The target is a DUF2274 domain-containing protein from Alphaproteobacteria.

Target sequence: MAGIKLAKLPDRTPVKLTISLSPDMKRALDDYAALYAETYGHEEPLAELIPQMLAAFLESDRVFQKARGTQSRENVR

Starting minibinder sequence: SMLAYEIIQSVLDFIKDNEDEIPEEDRKRYEESAREIAERYGKELSDKEFLKEVFKLIGFLIIFLILKALNS

Predicted complex (target, then binder):
């Protein structure tokens, strides 16, 4: 059975998602990036910041939702 | 920095403009958080701490926009 070929690794190419931003949301993001650059001394493009913001929110909200689901067990710990 | 207050104002404006589409509990939660961050900025929060705190709020707004687009 020496002819068995290894399965291909999954494609890790980023998947494109296009969204529309309201002017207020675009301004908030531009201002955030400007403050970030002032604060850390280097620019980070929104294309890098936005995926990180999304990931951070999803992780935080998942933990928060889990905690809310367990609050009713009366062990707040 | 004045940018910090402008960021918060834009966040609050966005939430208010979409208040009918955002679940009430989420709206109250994030509005309160935004106001608390603004009150603490310059007193308890440095620019770095402000960026960390507001990072989550902007993430919420982006996820809301994505969900709205998917449900439209």
């Amino acid at each position: 059975m020496a002819g068995i070929k290894l399965a291909k690794l999954p494609d890790r190419t980023p998947v494109k998602l296009t969204i529309s931003l309201s002017p207020d949301m675009k301004r908030a993001l531009d201002d955030y990036a400007a403050l970030y650059a002032e604060t850390y001394g280097h620019e980070e493009p929104l294309a890098e910041l936005i995926p990180q913001m999304l990931a951070a929110f999803l992780e935080s909200d998942r933990v928060f939702q889990k905690a809310r689901g367990t609050q009713s067990r009366e062990n707040v710990r | 920095s004045m940018l910090a207050y402008e960021i918060i104002q834009s966040v609050l404006d966005f939430i208010k403009d979409n208040e009918d589409e955002i679940p009430e509990e989420d709206r109250k939660r994030y509005e309160e958080s935004a106001r608390e961050i603004a009150e603490r900025y310059g007193k308890e929060l440095s620019d770095k701490e402000f960026l960390k705190e507001v990072f989550k709020l902007i993430g919420f707004l982006i996820i809301f926009l994505i969900l709205k687009a998917l449900n439209s």

All structures and binding outcomes here are computed predictions, not measurements.

## Step 1

In the starting binder, E6 lies near the target's like-charged D31, F14 rests on its S22 and M25, E25 pairs with its R68, and Y30 grazes its F57 and D61. Does E6→D + F14→Y + E25→L + Y30→D outperform the start at binding?

Prediction: No, it underperforms badly, and the start remains the running best. No reliable complex emerges. Losing the salt bridge to R68 may contribute, but the four mutations cannot be separated.

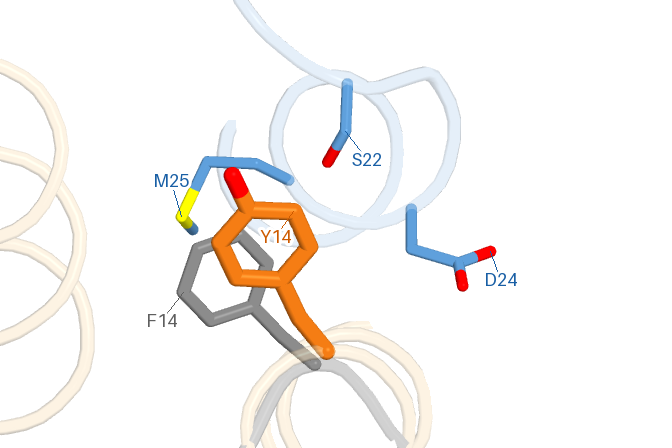
F14→Y beside target S22, D24 and M25, with the old side chain gray, the new one orange and target residues blue. Only one of the repeated predictions is pictured each time, with dashes for its possible hydrogen bonds; the description keeps to bonds found in a majority of the models.

## Step 2

Binder L51 nestles among target Y32, L35, Y36, T39 and Y40, its backbone hydrogen-bonded to Y32. How does L51→E affect the thermodynamic favourability of binding?

Prediction: It goes down sharply. The binder has no dependable placement, probably because burying a carboxylate in this largely nonpolar pocket is costly.

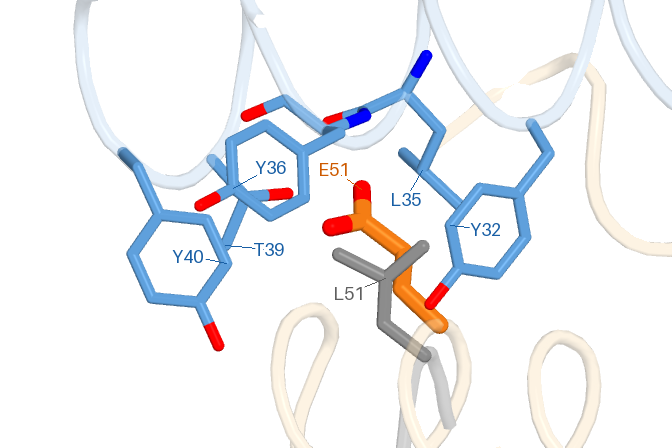
L51→E among target Y32, L35, Y36, T39 and Y40.

## Step 3

On the binder's third helix, K56 brushes target F57 and S60, while F60 leans on that same F57. Tighter or looser binding after K56→P + F60→G?

Prediction: Tighter, and this becomes the running best. P56 sits against target A56 and F57, G60 keeps only a glancing contact, and binder I62 gains target M25 and L29. Proline and glycine usually destabilize helices, but here less bulk may let the helix settle closer. Neither mutation can be credited alone.

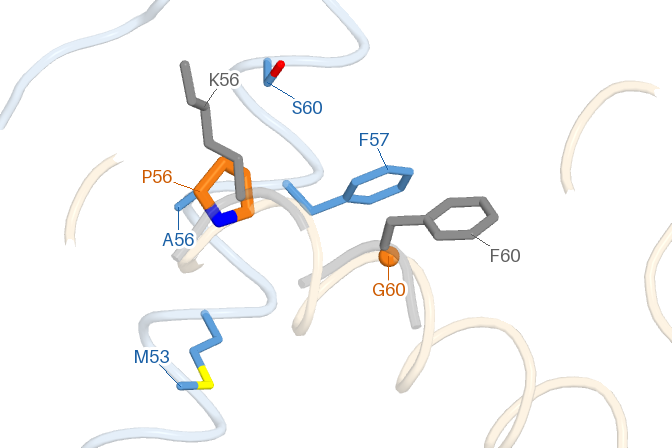
K56→P + F60→G near target M53, A56, F57 and S60.

## Step 4

Binder I58 lies against target Y32 and M53. Would I58→K make a stronger or weaker binder?

Prediction: Much weaker. No convincing bound arrangement appears. Lysine likely puts a charge between aromatic and methionine side chains, where isoleucine sheds water easily.

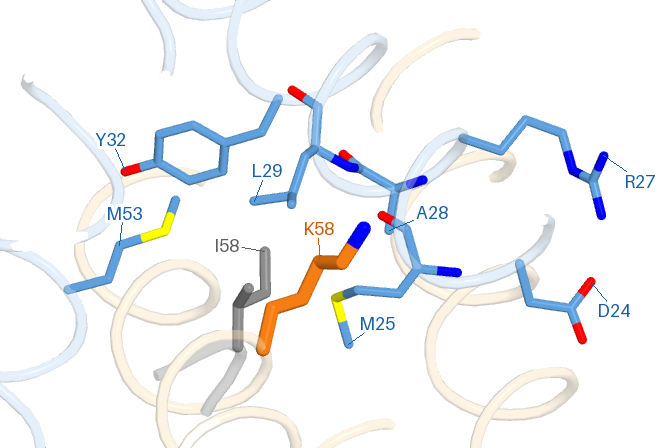
I58→K with target M25, A28, L29, Y32 and M53.

## Step 5

Binder A4 skims the target's L35, S10 meets its A28, R29 lies on its F64, and Y30 grazes its F57. Is binding enhanced by A4→L + S10→K + R29→E + Y30→M?

Prediction: No, it is greatly diminished. L4 contacts target L35 and K10 forms a salt bridge with target D31, but M30 has no lasting contact. Binder E29 and D26 both end up near target D61, and their repulsion may outweigh the gains.

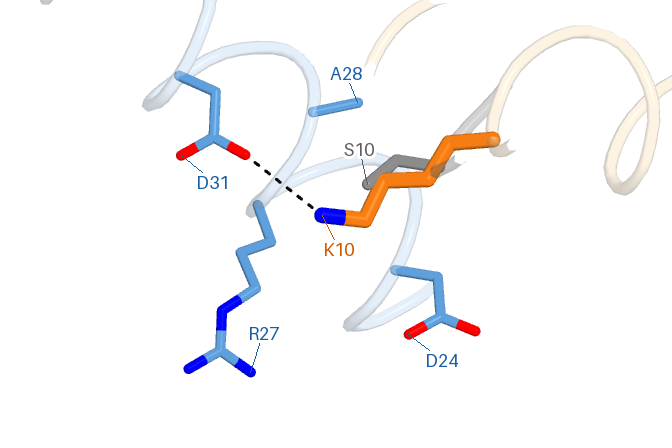
S10→K beside target D24, R27, A28 and D31.

## Step 6

Binder F55 touches target Y32, Q52, M53 and A56. Further along, P56 meets the target's A56 and F57, I58 its Y32 and M53, and L61 its M25. What verdict would you give F55→V + P56→W + I58→F + L61→I?

Prediction: Very unfavourable; binding goes down. The modelled complex is too uncertain to read. Two new aromatic rings could crowd this face, though no mutation is isolated.

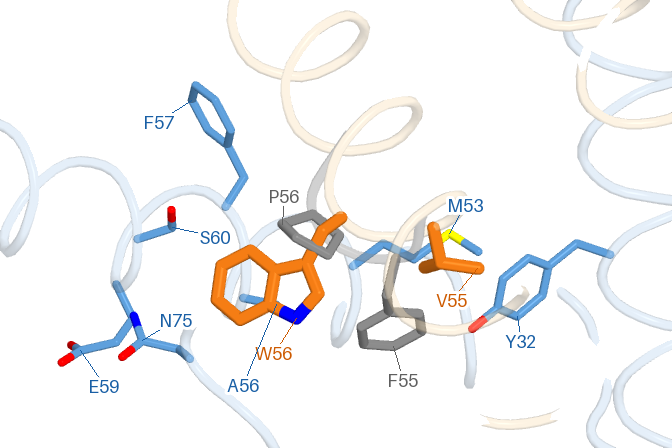
F55→V + P56→W near target Y32, M53, A56, F57 and S60.

## Step 7

Binder K48 contacts the target's Y40, F50 its L35, P56 its A56 and F57, and I62 its M25, L29, I50 and L54. Does K48→D + F50→I + P56→W + I62→M outperform the running best?

Prediction: No, it falls far short, with no trustworthy docking. Reshaping several packing residues together plausibly spoils the fit, even though most replacements are hydrophobic.

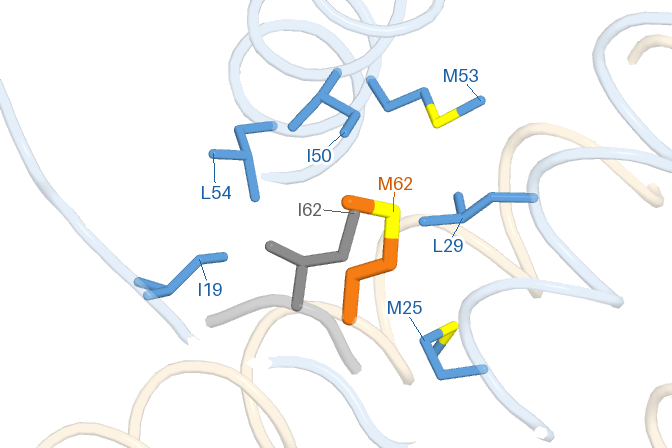
I62→M among target M25, L29, I50 and L54.

## Step 8

Binder L3 touches target D31, A34 and L35, and F55 spans target Y32, Q52, M53 and A56. I63 meets the target's L54 and F57, and L65 its L21 and M25. How does L3→M + F55→Y + I63→T + L65→H affect the favourability of binding?

Prediction: It goes down. Y55 hydrogen-bonds to target Q52 and H65 to the backbone of target S20, but M3 loses D31 and T63 scarcely reaches its partners. The new bonds apparently do not repay the lost packing.

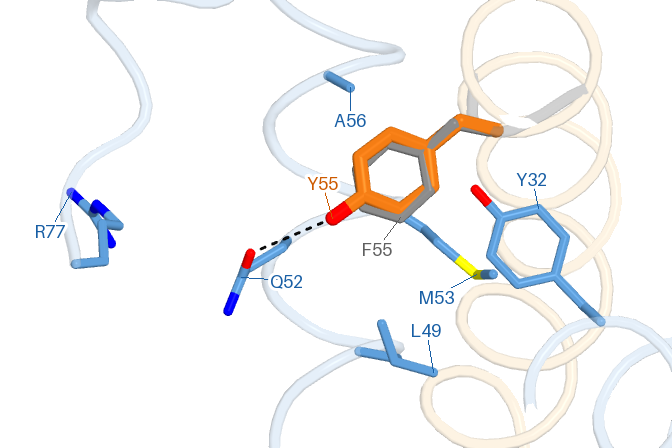
F55→Y beside target Y32, Q52, M53 and A56.

## Step 9

Binder G60 only brushes target F57, while I66 contacts target L17, I19 and L54. Tighter or looser binding after G60→A + I66→G?

Prediction: Looser. A60 now rests on F57, but G66 holds nothing steadily. Losing the isoleucine's hydrophobic contacts is a likely cause, although alanine's effect is not separated.

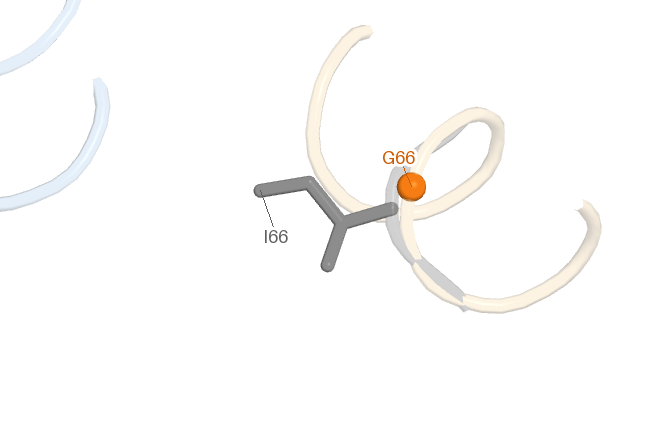
I66→G, with no target residue near enough to draw.

## Step 10

Binder E6, on the first helix, sits near the similarly negative target D31. Would E6→R make a stronger or weaker binder?

Prediction: Neither; it is comparable, and the running best keeps E6. R6 lies against D31 and forms a salt bridge. The cost of desolvating and ordering the side chains may cancel the attraction.

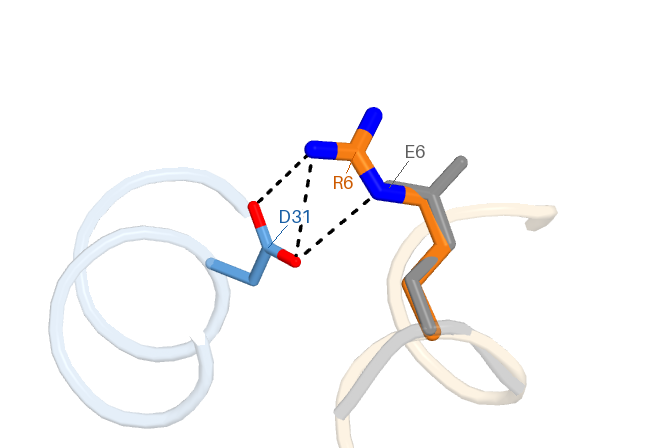
E6→R beside target D31.

## Step 11

Binder F14 covers target S22 and M25, and L51 occupies the pocket of target Y32, L35, Y36, T39 and Y40. Is binding enhanced by F14→L + L51→W?

Prediction: No, it is severely diminished, and the binder's position is unresolved. Tryptophan may overfill the pocket, while leucine may cover less of M25.

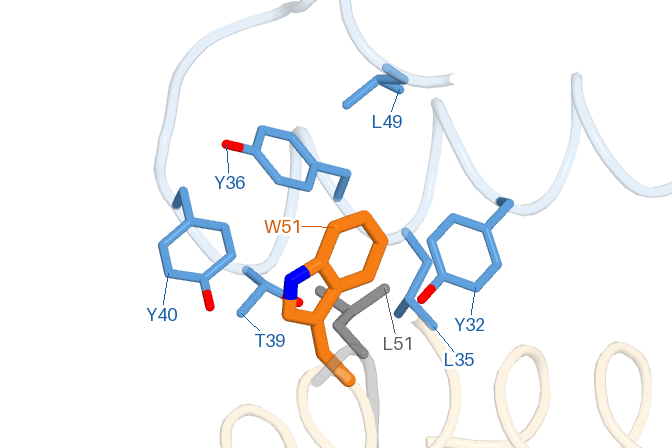
L51→W among target Y32, L35, Y36, T39 and Y40.

## Step 12

Binder P56 sits against target A56 and F57. What verdict would you give P56→F?

Prediction: Unfavourable; binding goes down. F56 keeps target A56 but trades F57 for S60, and binder L65 loses target L21 and M25. The larger ring seems to shift the helix, disturbing contacts a few turns away.

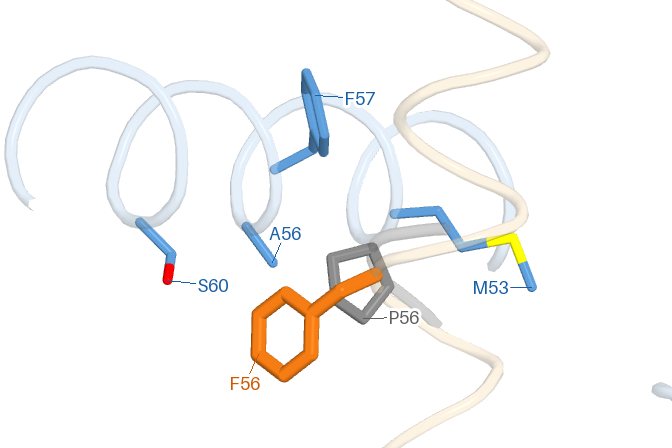
P56→F near target M53, A56, F57 and S60.

## Step 13

Binder I7 touches the target's D31, Y32 and L35, and P56 its A56 and F57. Does I7→H + P56→W outperform the running best?

Prediction: No, it underperforms by a wide margin and yields no credible complex. Bulk at position 56 is again suspect, and polar histidine may pack less well than isoleucine.

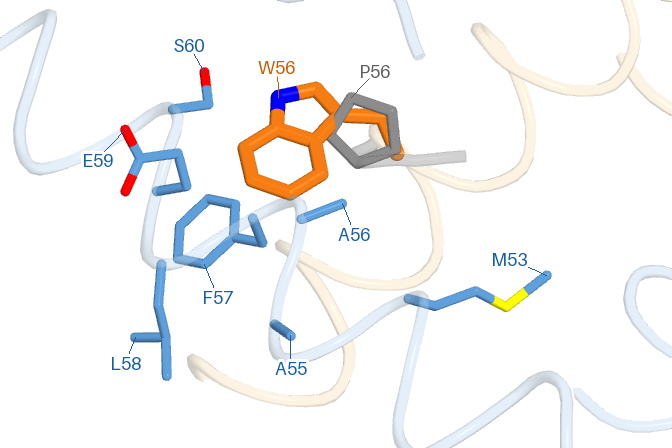
P56→W near target M53, A56, F57 and S60.

## Step 14

Binder E6 neighbours the target's D31, R29 lies on its F64, and L61 meets its M25; E53 makes no persistent contact. How does E6→D + R29→V + E53→N + L61→K affect the favourability of binding?

Prediction: It drops steeply. No new contacts can be assigned reliably. Placing a charged lysine against M25 is one plausible cause among the four mutations.

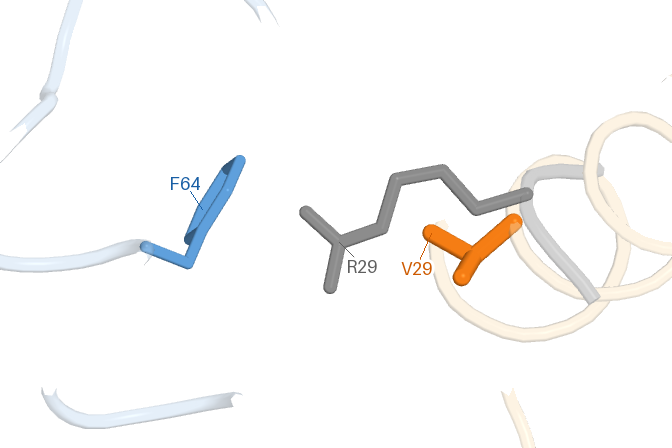
R29→V beside target F64.

## Step 15

Binder F55 contacts target Y32, Q52, M53 and A56. Tighter or looser binding after F55→A?

Prediction: Tighter, and A55 joins the running best. It touches only target Y32, while binder I58 loses that tyrosine and binder L65 loses target L21. The contacts do not explain the gain; perhaps the ring fits only with strain.

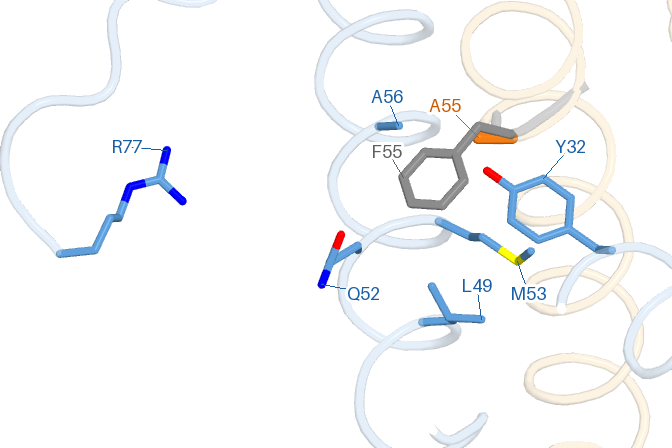
F55→A beside target Y32, Q52, M53 and A56.

## Step 16

Binder E6 is near the target's D31, I7 touches its D31 and Y32, P56 meets its A56 and F57, and G60 skims that F57. Would E6→L + I7→R + P56→M + G60→W make a stronger or weaker binder?

Prediction: Far weaker, with no well-defined binding mode. A buried charge at position 7 and added bulk facing F57 could each contribute.

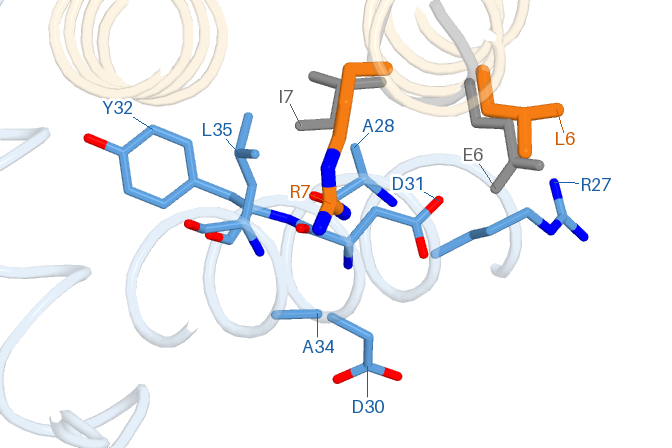
I7→R + E6→L near target A28, D31, Y32 and L35.

## Step 17

Binder L3 contacts target D31, A34 and L35, and L51 fills its pocket, with a backbone hydrogen bond to target Y32. A55 also touches Y32, and I63 meets target L54, F57 and L58. Is binding enhanced by L3→V + L51→F + A55→R + I63→F?

Prediction: No, it is diminished. V3 keeps only D31, F51 loses the backbone bond, and F63 loses L54. R55 hydrogen-bonds to Y32 and reaches target Q52, M53 and A56, but binder P56 leaves F57. The larger side chains may unseat the helix.

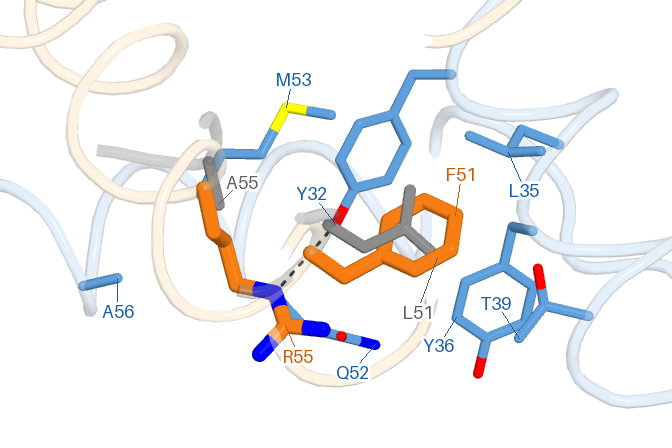
L51→F + A55→R among target Y32, L35, Y36, Q52 and M53.

## Step 18

Binder A4 grazes the target's L35, E6 sits near its D31, I63 touches its L54, F57 and L58, and L65 rests on its M25. What verdict would you give A4→P + E6→R + I63→L + L65→E?

Prediction: Favourable; binding goes up, and all four mutations are kept. P4 settles on L35, R6 pairs with D31, and L63 retains only F57. E65 touches target L21 and hydrogen-bonds to both the backbone and side chain of target S22, while binder E25 gains a salt bridge to target R68. Since E6→R alone is neutral in step 10, the gain probably involves the other mutations.

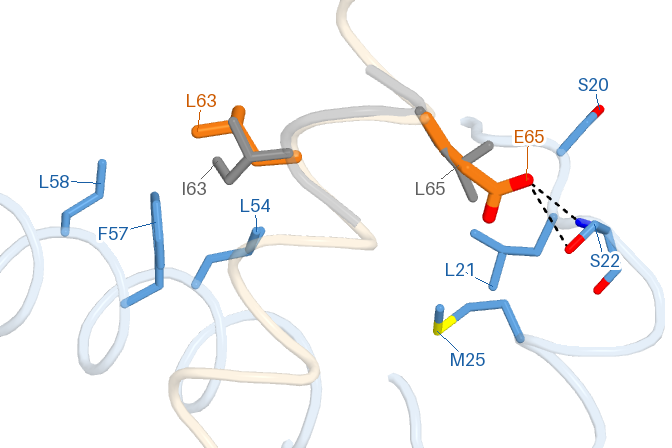
L65→E + I63→L near target L21, S22, M25, L54 and F57.

## What the target wants

The best design comes from step 18 and is predicted to bind far better than the start. It carries A4→P + E6→R + F55→A + K56→P + F60→G + I63→L + L65→E.

Final sequence: SMLPYRIIQSVLDFIKDNEDEIPEEDRKRYEESAREIAERYGKELSDKEFLKEVAPLIGGLILFEILKALNS

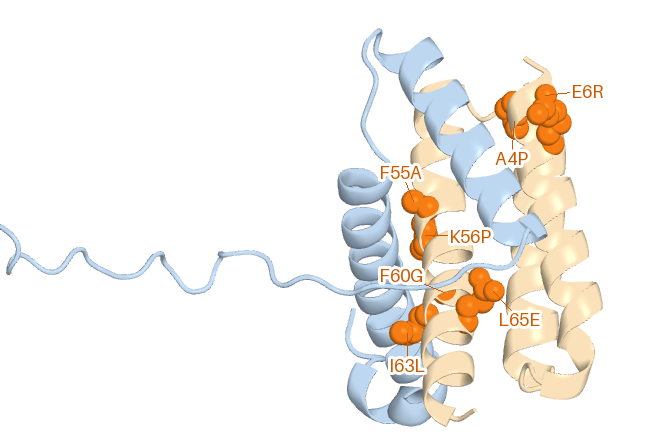
The final complex, with the target pale blue, the binder pale orange and side chains that differ from the start as orange spheres.

The predictions favour a mostly aliphatic face on the binder's third helix: L51 in the pocket around target Y32 and Y36, I58, L61 and I62 across target M25, L29 and M53, L63 on target F57, and I66 on target I19. From the first helix, binder L3, I7 and F14 extend this nonpolar surface.

They also favour compact side chains facing target A56 and F57: alanine at binder position 55, and proline at 56 together with glycine at 60. Charged residues suit the edges, where binder E65 meets target S22 and binder R6 meets target D31, though these improve predicted binding only as part of a group.

The predictions disfavour charge at binder positions 51 and 58 and a large ring at 56. Less certainly, they argue against stripping hydrophobic side chains from 63 or 66, or bringing acidic residues near target D61.